The target is a LuxR family transcriptional regulator from Rhodospirillales.

Target sequence: MNDGQADIPSLTPREKQCLTHLALGLRVQELADRIGISTKTAEKQIASARKKLGAATRDQAVAIAINLKLI

Starting nanobody, numbered sequentially along the chain: QVQLVESGGGVVQPGRSLRLSCAASGFLSDFNLLGWYRQAPGKQRELVARIIVLFGATNYADSVKGRFTISRDNSKNTMYLQMNSLKPEDTAVYYCAAIGVYSGGGDESYWGQGTQVTVSS

Here is the predicted structure of the unmutated complex.
Amino acid sequence: MNDGQADIPSLTPREKQCLTHLALGLRVQELADRIGISTKTAEKQIASARKKLGAATRDQAVAIAINLKLI
Amino acid sequence: QVQLVESGGGVVQPGRSLRLSCAASGFLSDFNLLGWYRQAPGKQRELVARIIVLFGATNYADSVKGRFTISRDNSKNTMYLQMNSLKPEDTAVYYCAAIGVYSGGGDESYWGQGTQVTVSS
Repeated sequence: MNDGQADIPSLTPREKQCLTHLALGLRVQELADRIGISTKTAEKQIASARKKLGAATRDQAVAIAINLKLI
Repeated sequence: QVQLVESGGGVVQPGRSLRLSCAASGFLSDFNLLGWYRQAPGKQRELVARIIVLFGATNYADSVKGRFTISRDNSKNTMYLQMNSLKPEDTAVYYCAAIGVYSGGGDESYWGQGTQVTVSS
């Protein structure tokens, strides 16, 4: 048993990328264009990140990700 | 150093409830993450529930959603796991944990000694 290891929420590289662009103030369509993915894919990535972090809004997801040093 | 002490475990019949408590010697609000984990014999430790302290956001393992609730009482510096509708597969040692996350990728975690929960038919 590994008693000393914490289970910090993890995000995929794409989830982190989407949240980072949201933190910079980009709208979802703008960040999708910047990253080179569809808006629908970006929305799915943001929703997945929100679920992993238990966030009620995307702004909360960004704040939590920063607080946990994920981005 | 922070010490965490779990209590409230025991032997119960399926369908019953238990409430676990985790008392801390340090301030739980100083941590980034608070959580309950469990480990059954021969299995890896798994997350059951956690609080992300910033907004009080919670995460639950799919196997316990709708049945278990994590909470805390800042005035008592204690966190709780309310376990309803217990099933034999919930049988495990339950641990509480408090995790601080630092700049540069490091973290600091504190763990309790564990409390046994046994659900037997």

All structures and outcomes here are computed predictions, not measurements, and real binding may differ.

## Mutant 1: Leu54Thr

Does Leu54Thr improve predicted binding over the reference, the best design so far and initially the starting nanobody? No, it declines sharply. In CDR2, Leu54 rests against the target's helical residues Ala63, Ile64 and Asn67. Threonine yields no reliable complex, perhaps because it is too short and polar for this largely hydrophobic patch.

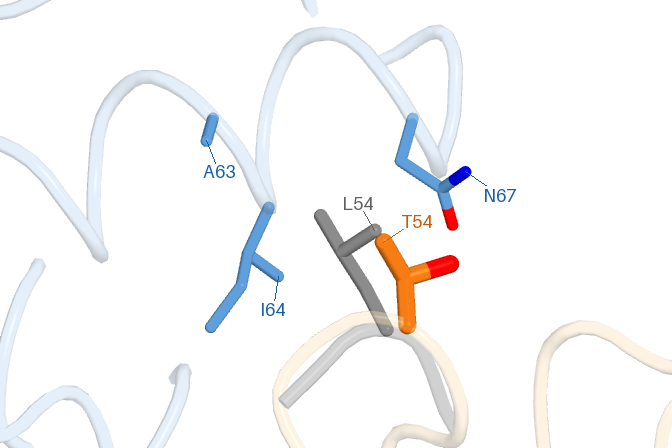
Leu54Thr overlaid on the reference pose, with the old side chain gray, the new one orange, and target Ala63, Ile64 and Asn67 blue. Dashes in these pictures mark polar contacts in a single prediction; only those that persist from model to model count as bonds in the text.

## Mutant 2: Ile99Arg

Is Ile99Arg likely to harm binding? No, a benefit is predicted, and this mutant becomes the reference. In CDR3, Ile99 touches only target Ala6. The longer arginine also reaches Gln5 and Ile8 and hydrogen-bonds to the Ala6 backbone, which probably secures the target's N-terminal loop.

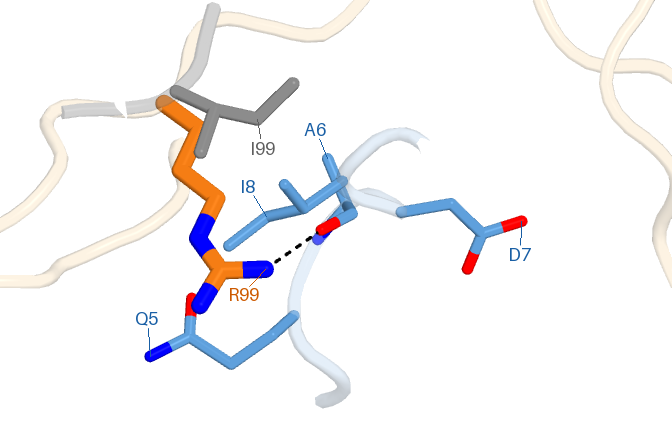
Ile99Arg beside target residues Gln5 to Ile8.

## Mutant 3: Arg50Gly and Glu108Arg

Can Arg50Gly with Glu108Arg out-bind the reference? No, it is predicted to fall far short. Arg50 in CDR2 hydrogen-bonds to the target's Asp7 backbone and leans on Pro9, while Glu108 in CDR3 only grazes target Gln5. The mutant cannot be placed with confidence. Losing Arg50 seems the likelier cause, but neither mutation is tested alone.

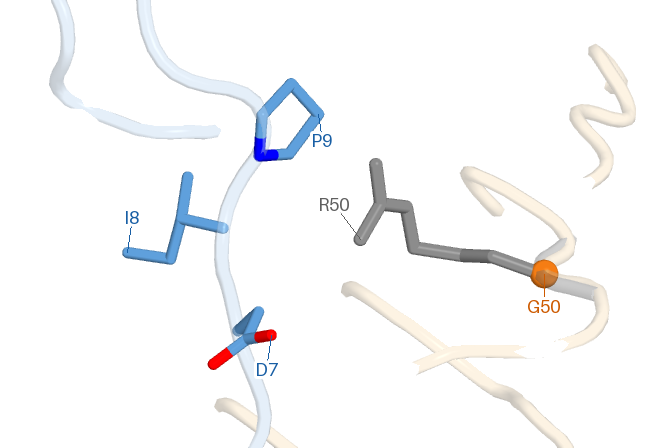
Arg50Gly overlaid on the reference pose, near target Asp7, Ile8 and Pro9.

## Mutant 4: Ala57Phe

What is the expected outcome of Ala57Phe? Probably much diminished binding. Ala57 in CDR2 sits against Gly54 in a target loop. With phenylalanine, no convincing binding arrangement emerges, suggesting that a space suited to a methyl group cannot take a ring.

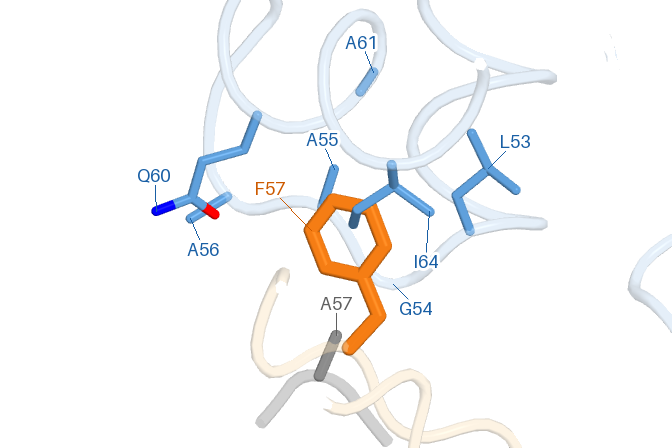
Ala57Phe overlaid on the reference pose, near target Leu53, Gly54 and Gln60.

## Mutant 5: Arg50Asn and Leu54Phe

What is predicted for target engagement with Arg50Asn and Leu54Phe? Probably far weaker engagement, with no dependable pose. Asparagine may not reach target Asp7 and Pro9 as Arg50 does, and phenylalanine may crowd the target helix where Leu54 fits. Either or both could be responsible.

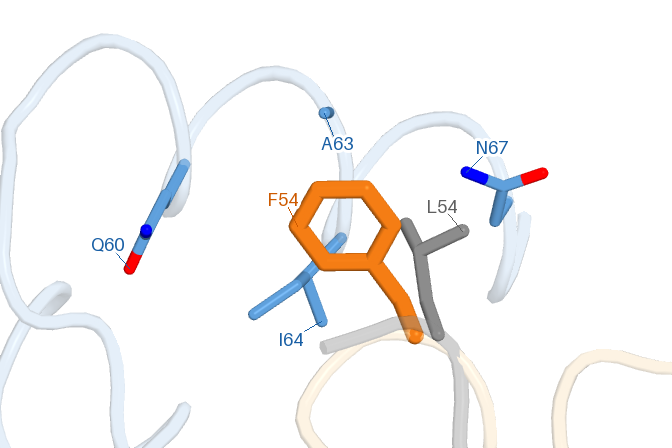
Leu54Phe beside target Gln60, Ala63, Ile64 and Asn67.

## Mutant 6: Asn32Leu

Does Asn32Leu reduce predicted binding? Yes, it does. Asn32 in CDR1 hydrogen-bonds to target Asn67 and touches Leu68. Leucine keeps the Leu68 contact, but its side chain cannot hydrogen-bond, which plausibly explains the decline. The binder's Val101 also loses contact with target Leu68.

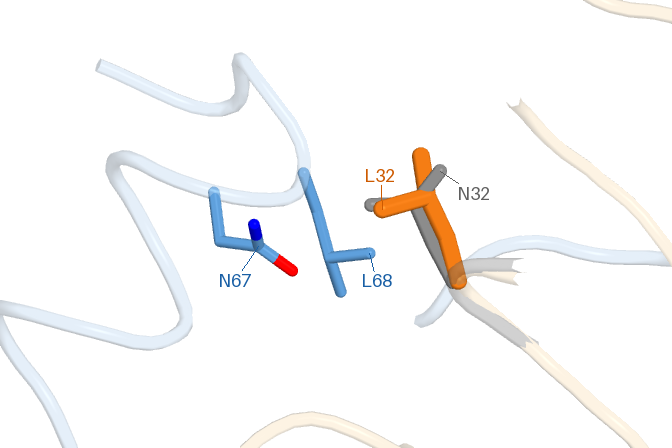
Asn32Leu beside target Asn67 and Leu68.

## Mutant 7: Leu33Thr and Arg50Lys

Compared with the reference, does Leu33Thr with Arg50Lys improve modelled binding? No, it declines steeply, and the placement becomes uncertain. Leu33 in CDR1 covers the target's hydrophobic Ile8 and Leu68, and threonine offers less nonpolar surface. Lysine keeps Arg50's charge but lacks its flat, hydrogen-bonding guanidinium group. The two effects cannot be separated.

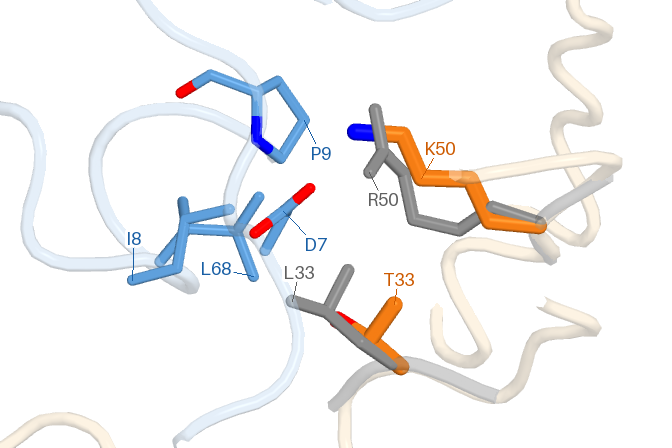
Leu33Thr and Arg50Lys overlaid on the reference pose, near target Asp7, Ile8, Pro9 and Leu68.

## Mutant 8: Ser109Tyr

Is Ser109Tyr likely to harm binding? Yes, severe harm is predicted. Ser109 in CDR3 nestles against the target's N-terminal loop, hydrogen-bonding to Gln5 and the Ala6 backbone. Tyrosine gives no trustworthy complex, probably because its ring is too bulky and holds the hydroxyl too far out.

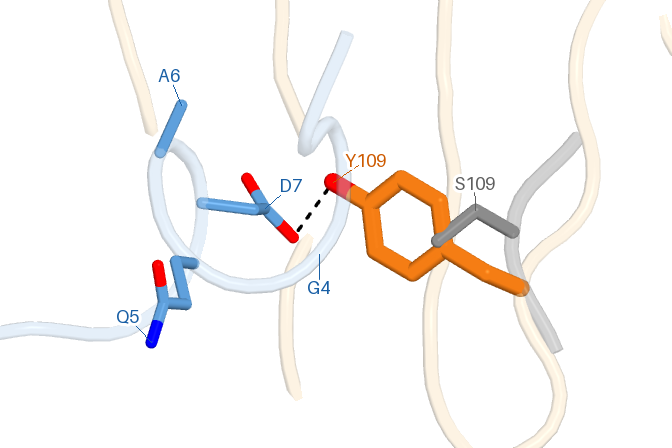
Ser109Tyr beside target residues Gly4 to Asp7.

## Mutant 9: Ile52Val and Val101Leu

Can Ile52Val with Val101Leu out-bind the reference? Yes, in the prediction it can, and both mutations carry forward. In CDR2, Val52 keeps isoleucine's contact with target Ile64 and trades Leu53 for Leu68. In CDR3, Leu101 touches target Leu68, where valine touches Lys69 too. The binder's Asn59 gains a hydrogen bond to the target's Lys51 backbone. Packing around target Leu68 may improve, though neither mutation can be credited alone.

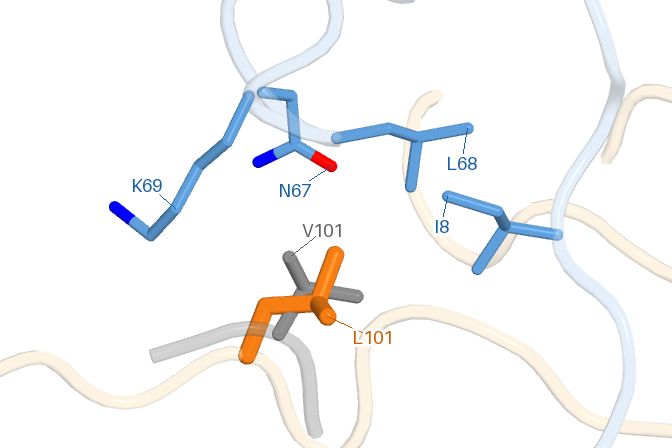
Val101Leu beside target Ile8, Asn67, Leu68 and Lys69.

## Mutant 10: Gly56Asp

What is the expected outcome of Gly56Asp? Probably improved binding, so this mutant becomes the reference. Neither glycine nor aspartate at this CDR2 position touches the target consistently, so the contacts do not explain the gain.

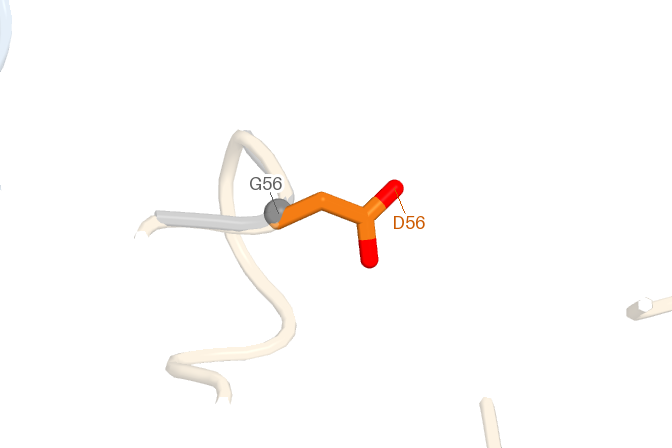
Gly56Asp, with no target residue near enough to be drawn.

## Mutant 11: Ser109Leu

What is predicted for target engagement with Ser109Leu? Probably much weaker engagement, without a well-defined complex. Leucine adds bulk and lacks a hydroxyl, so it likely cannot reproduce serine's hydrogen bonds to target Gln5 and Ala6. Like tyrosine, it points to a need for something small and polar.

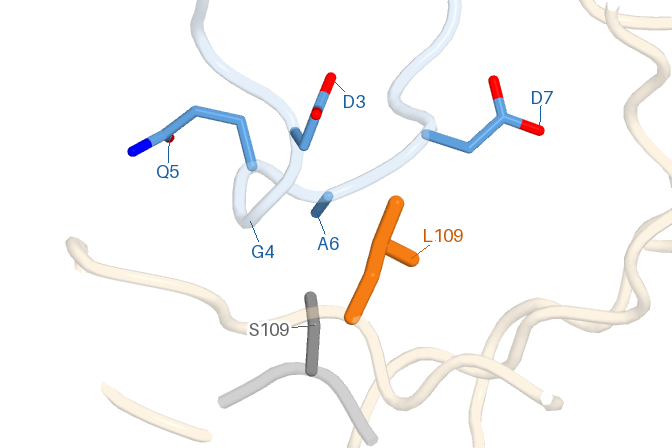
Ser109Leu beside target residues Asp3 to Asp7.

## Mutant 12: Asn32Ser

Does Asn32Ser reduce computed binding? Yes, greatly. Asn32 hydrogen-bonds to both the side chain and backbone of target Asn67, whereas serine only brushes Asn67 and Leu68. The binder's Leu54 also loses target Ala63 and Ile64. Taken with Asn32Leu, this suggests the position needs both polarity and reach.

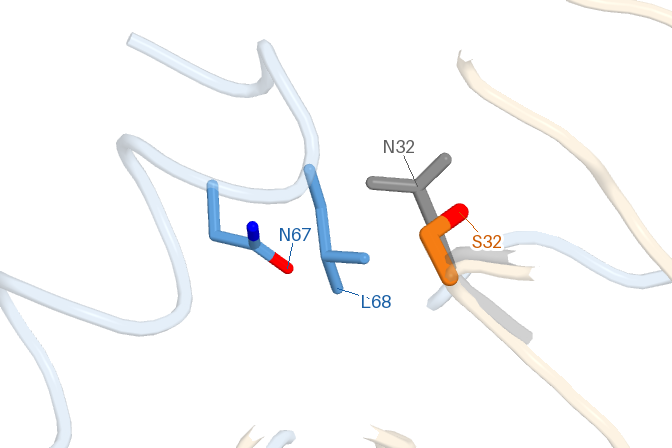
Asn32Ser beside target Asn67 and Leu68.

## Mutant 13: Phe55Glu

Does Phe55Glu improve predicted binding over the reference? No, it drops sharply. Phe55 in CDR2 lies across the target helix at Gln60, Ala63 and Ile64. Glutamate leaves the pose unresolved, probably because it replaces a broad ring with a charge that is costly to bury.

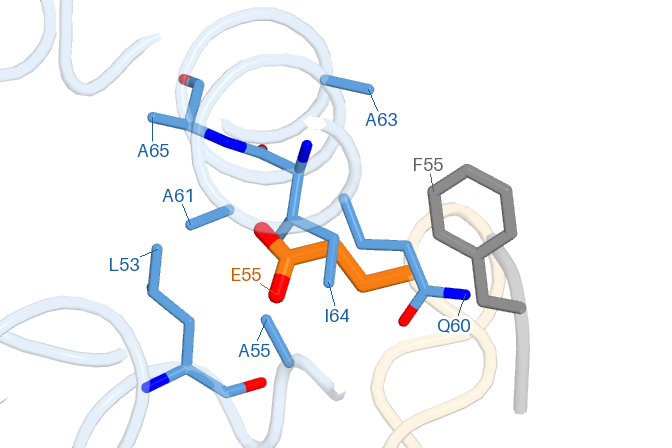
Phe55Glu overlaid on the reference pose, near target Gln60, Ala63 and Ile64.

## Mutant 14: Leu33Tyr

Is Leu33Tyr likely to harm binding? Yes, it is predicted to be very harmful. Leu33 bridges target Ile8 and Leu68, and with tyrosine no credible complex forms. The larger ring and its polar hydroxyl may fit poorly between these hydrophobic side chains.

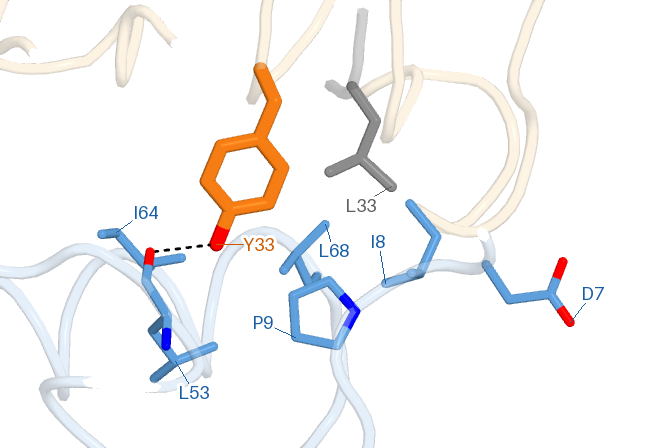
Leu33Tyr beside target Ile8, Pro9, Ile64 and Leu68.

## Mutant 15: Leu101Val and Ser109Gln

Can Leu101Val with Ser109Gln out-bind the reference? No, its modelled binding falls far short. Val101 touches target Leu68 and Lys69, as Leu101 does in the current reference. Gln109 swaps serine's bonds to target Gln5 and Ala6 for one to Asp7, and the binder's Leu54 loses target Ala63 and Ile64. The other Ser109 mutants make glutamine the main suspect, though valine may contribute.

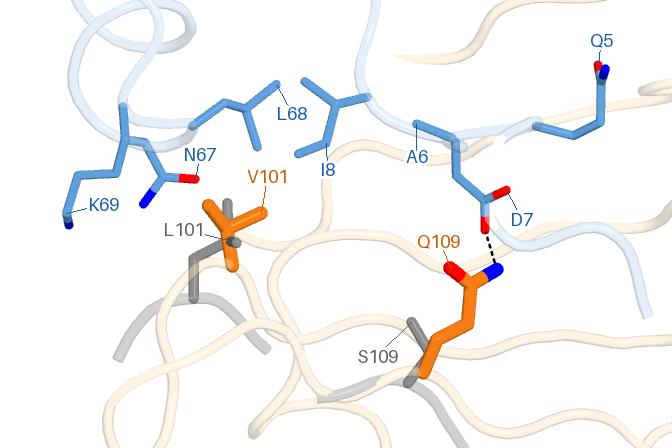
Ser109Gln and Leu101Val beside target residues Gln5 to Ile8 and Asn67 to Lys69.

## Mutant 16: Asn59Trp

What is the expected outcome of Asn59Trp? Probably greatly diminished binding. Asn59 in CDR2 hydrogen-bonds to the target backbone at Lys51 and Gly54. Tryptophan gives no reliable placement, presumably because its large ring cannot mimic a compact amide.

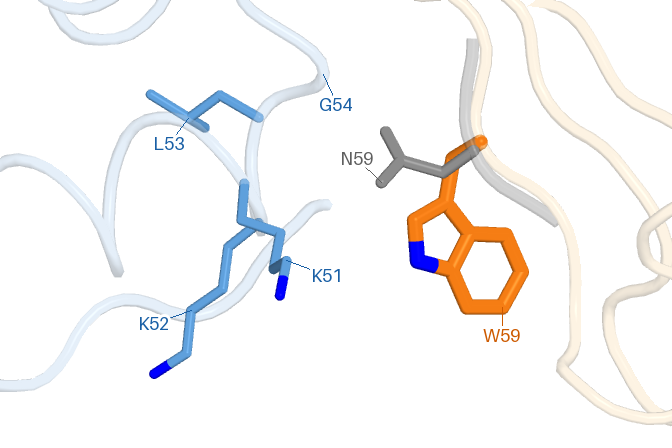
Asn59Trp overlaid on the reference pose, near target residues Lys51 to Gly54.

## Mutant 17: Arg99Asn

What is predicted for target engagement with Arg99Asn? Probably far weaker engagement. Arg99 spans target Gln5, Ala6 and Ile8 and bonds to the Ala6 backbone, while asparagine hardly reaches Ala6. The binder's Ser109 also loses its hydrogen bond to target Gln5. Polarity without length appears insufficient here.

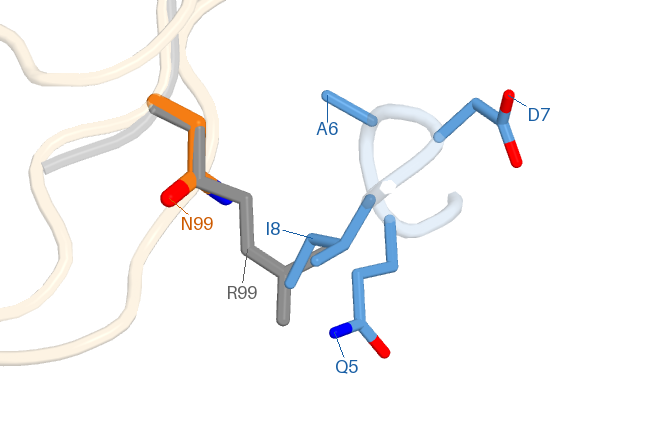
Arg99Asn beside target residues Gln5 to Ile8.

## What this target wants

The best design overall is mutant 10, which carries Ile52Val, Gly56Asp, Ile99Arg and Val101Leu and is predicted to bind far better than the start.

Final sequence: QVQLVESGGGVVQPGRSLRLSCAASGFLSDFNLLGWYRQAPGKQRELVARIVVLFDATNYADSVKGRFTISRDNSKNTMYLQMNSLKPEDTAVYYCAARGLYSGGGDESYWGQGTQVTVSS

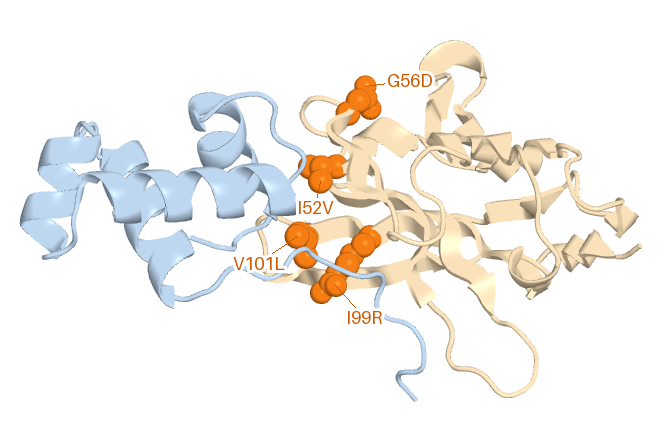
The whole final complex, with the target pale blue, the binder pale orange, and side chains that differ from the start as orange spheres.

Along the target's N-terminal loop, the predictions favor hydrogen bonding from a long arginine at binder position 99 and a small serine at 109. Against the hydrophobic surface formed by target Ile8, Ala63, Ile64 and Leu68, they favor the binder's Leu33, Leu54 and Phe55, with Val52 and Leu101 supported as a pair.

They also favor binder asparagines at 32 and 59, which bond to target Asn67 and to the backbone at Lys51 and Gly54, respectively. The binder's Arg50 seems worth keeping, though it is never changed alone, and its Asp56 is preferred for reasons the contacts do not show.

The predictions argue against bulky replacements at binder positions 33, 57, 59 and 109, polar or charged ones at 54 and 55, and shorter side chains at 32 and 99.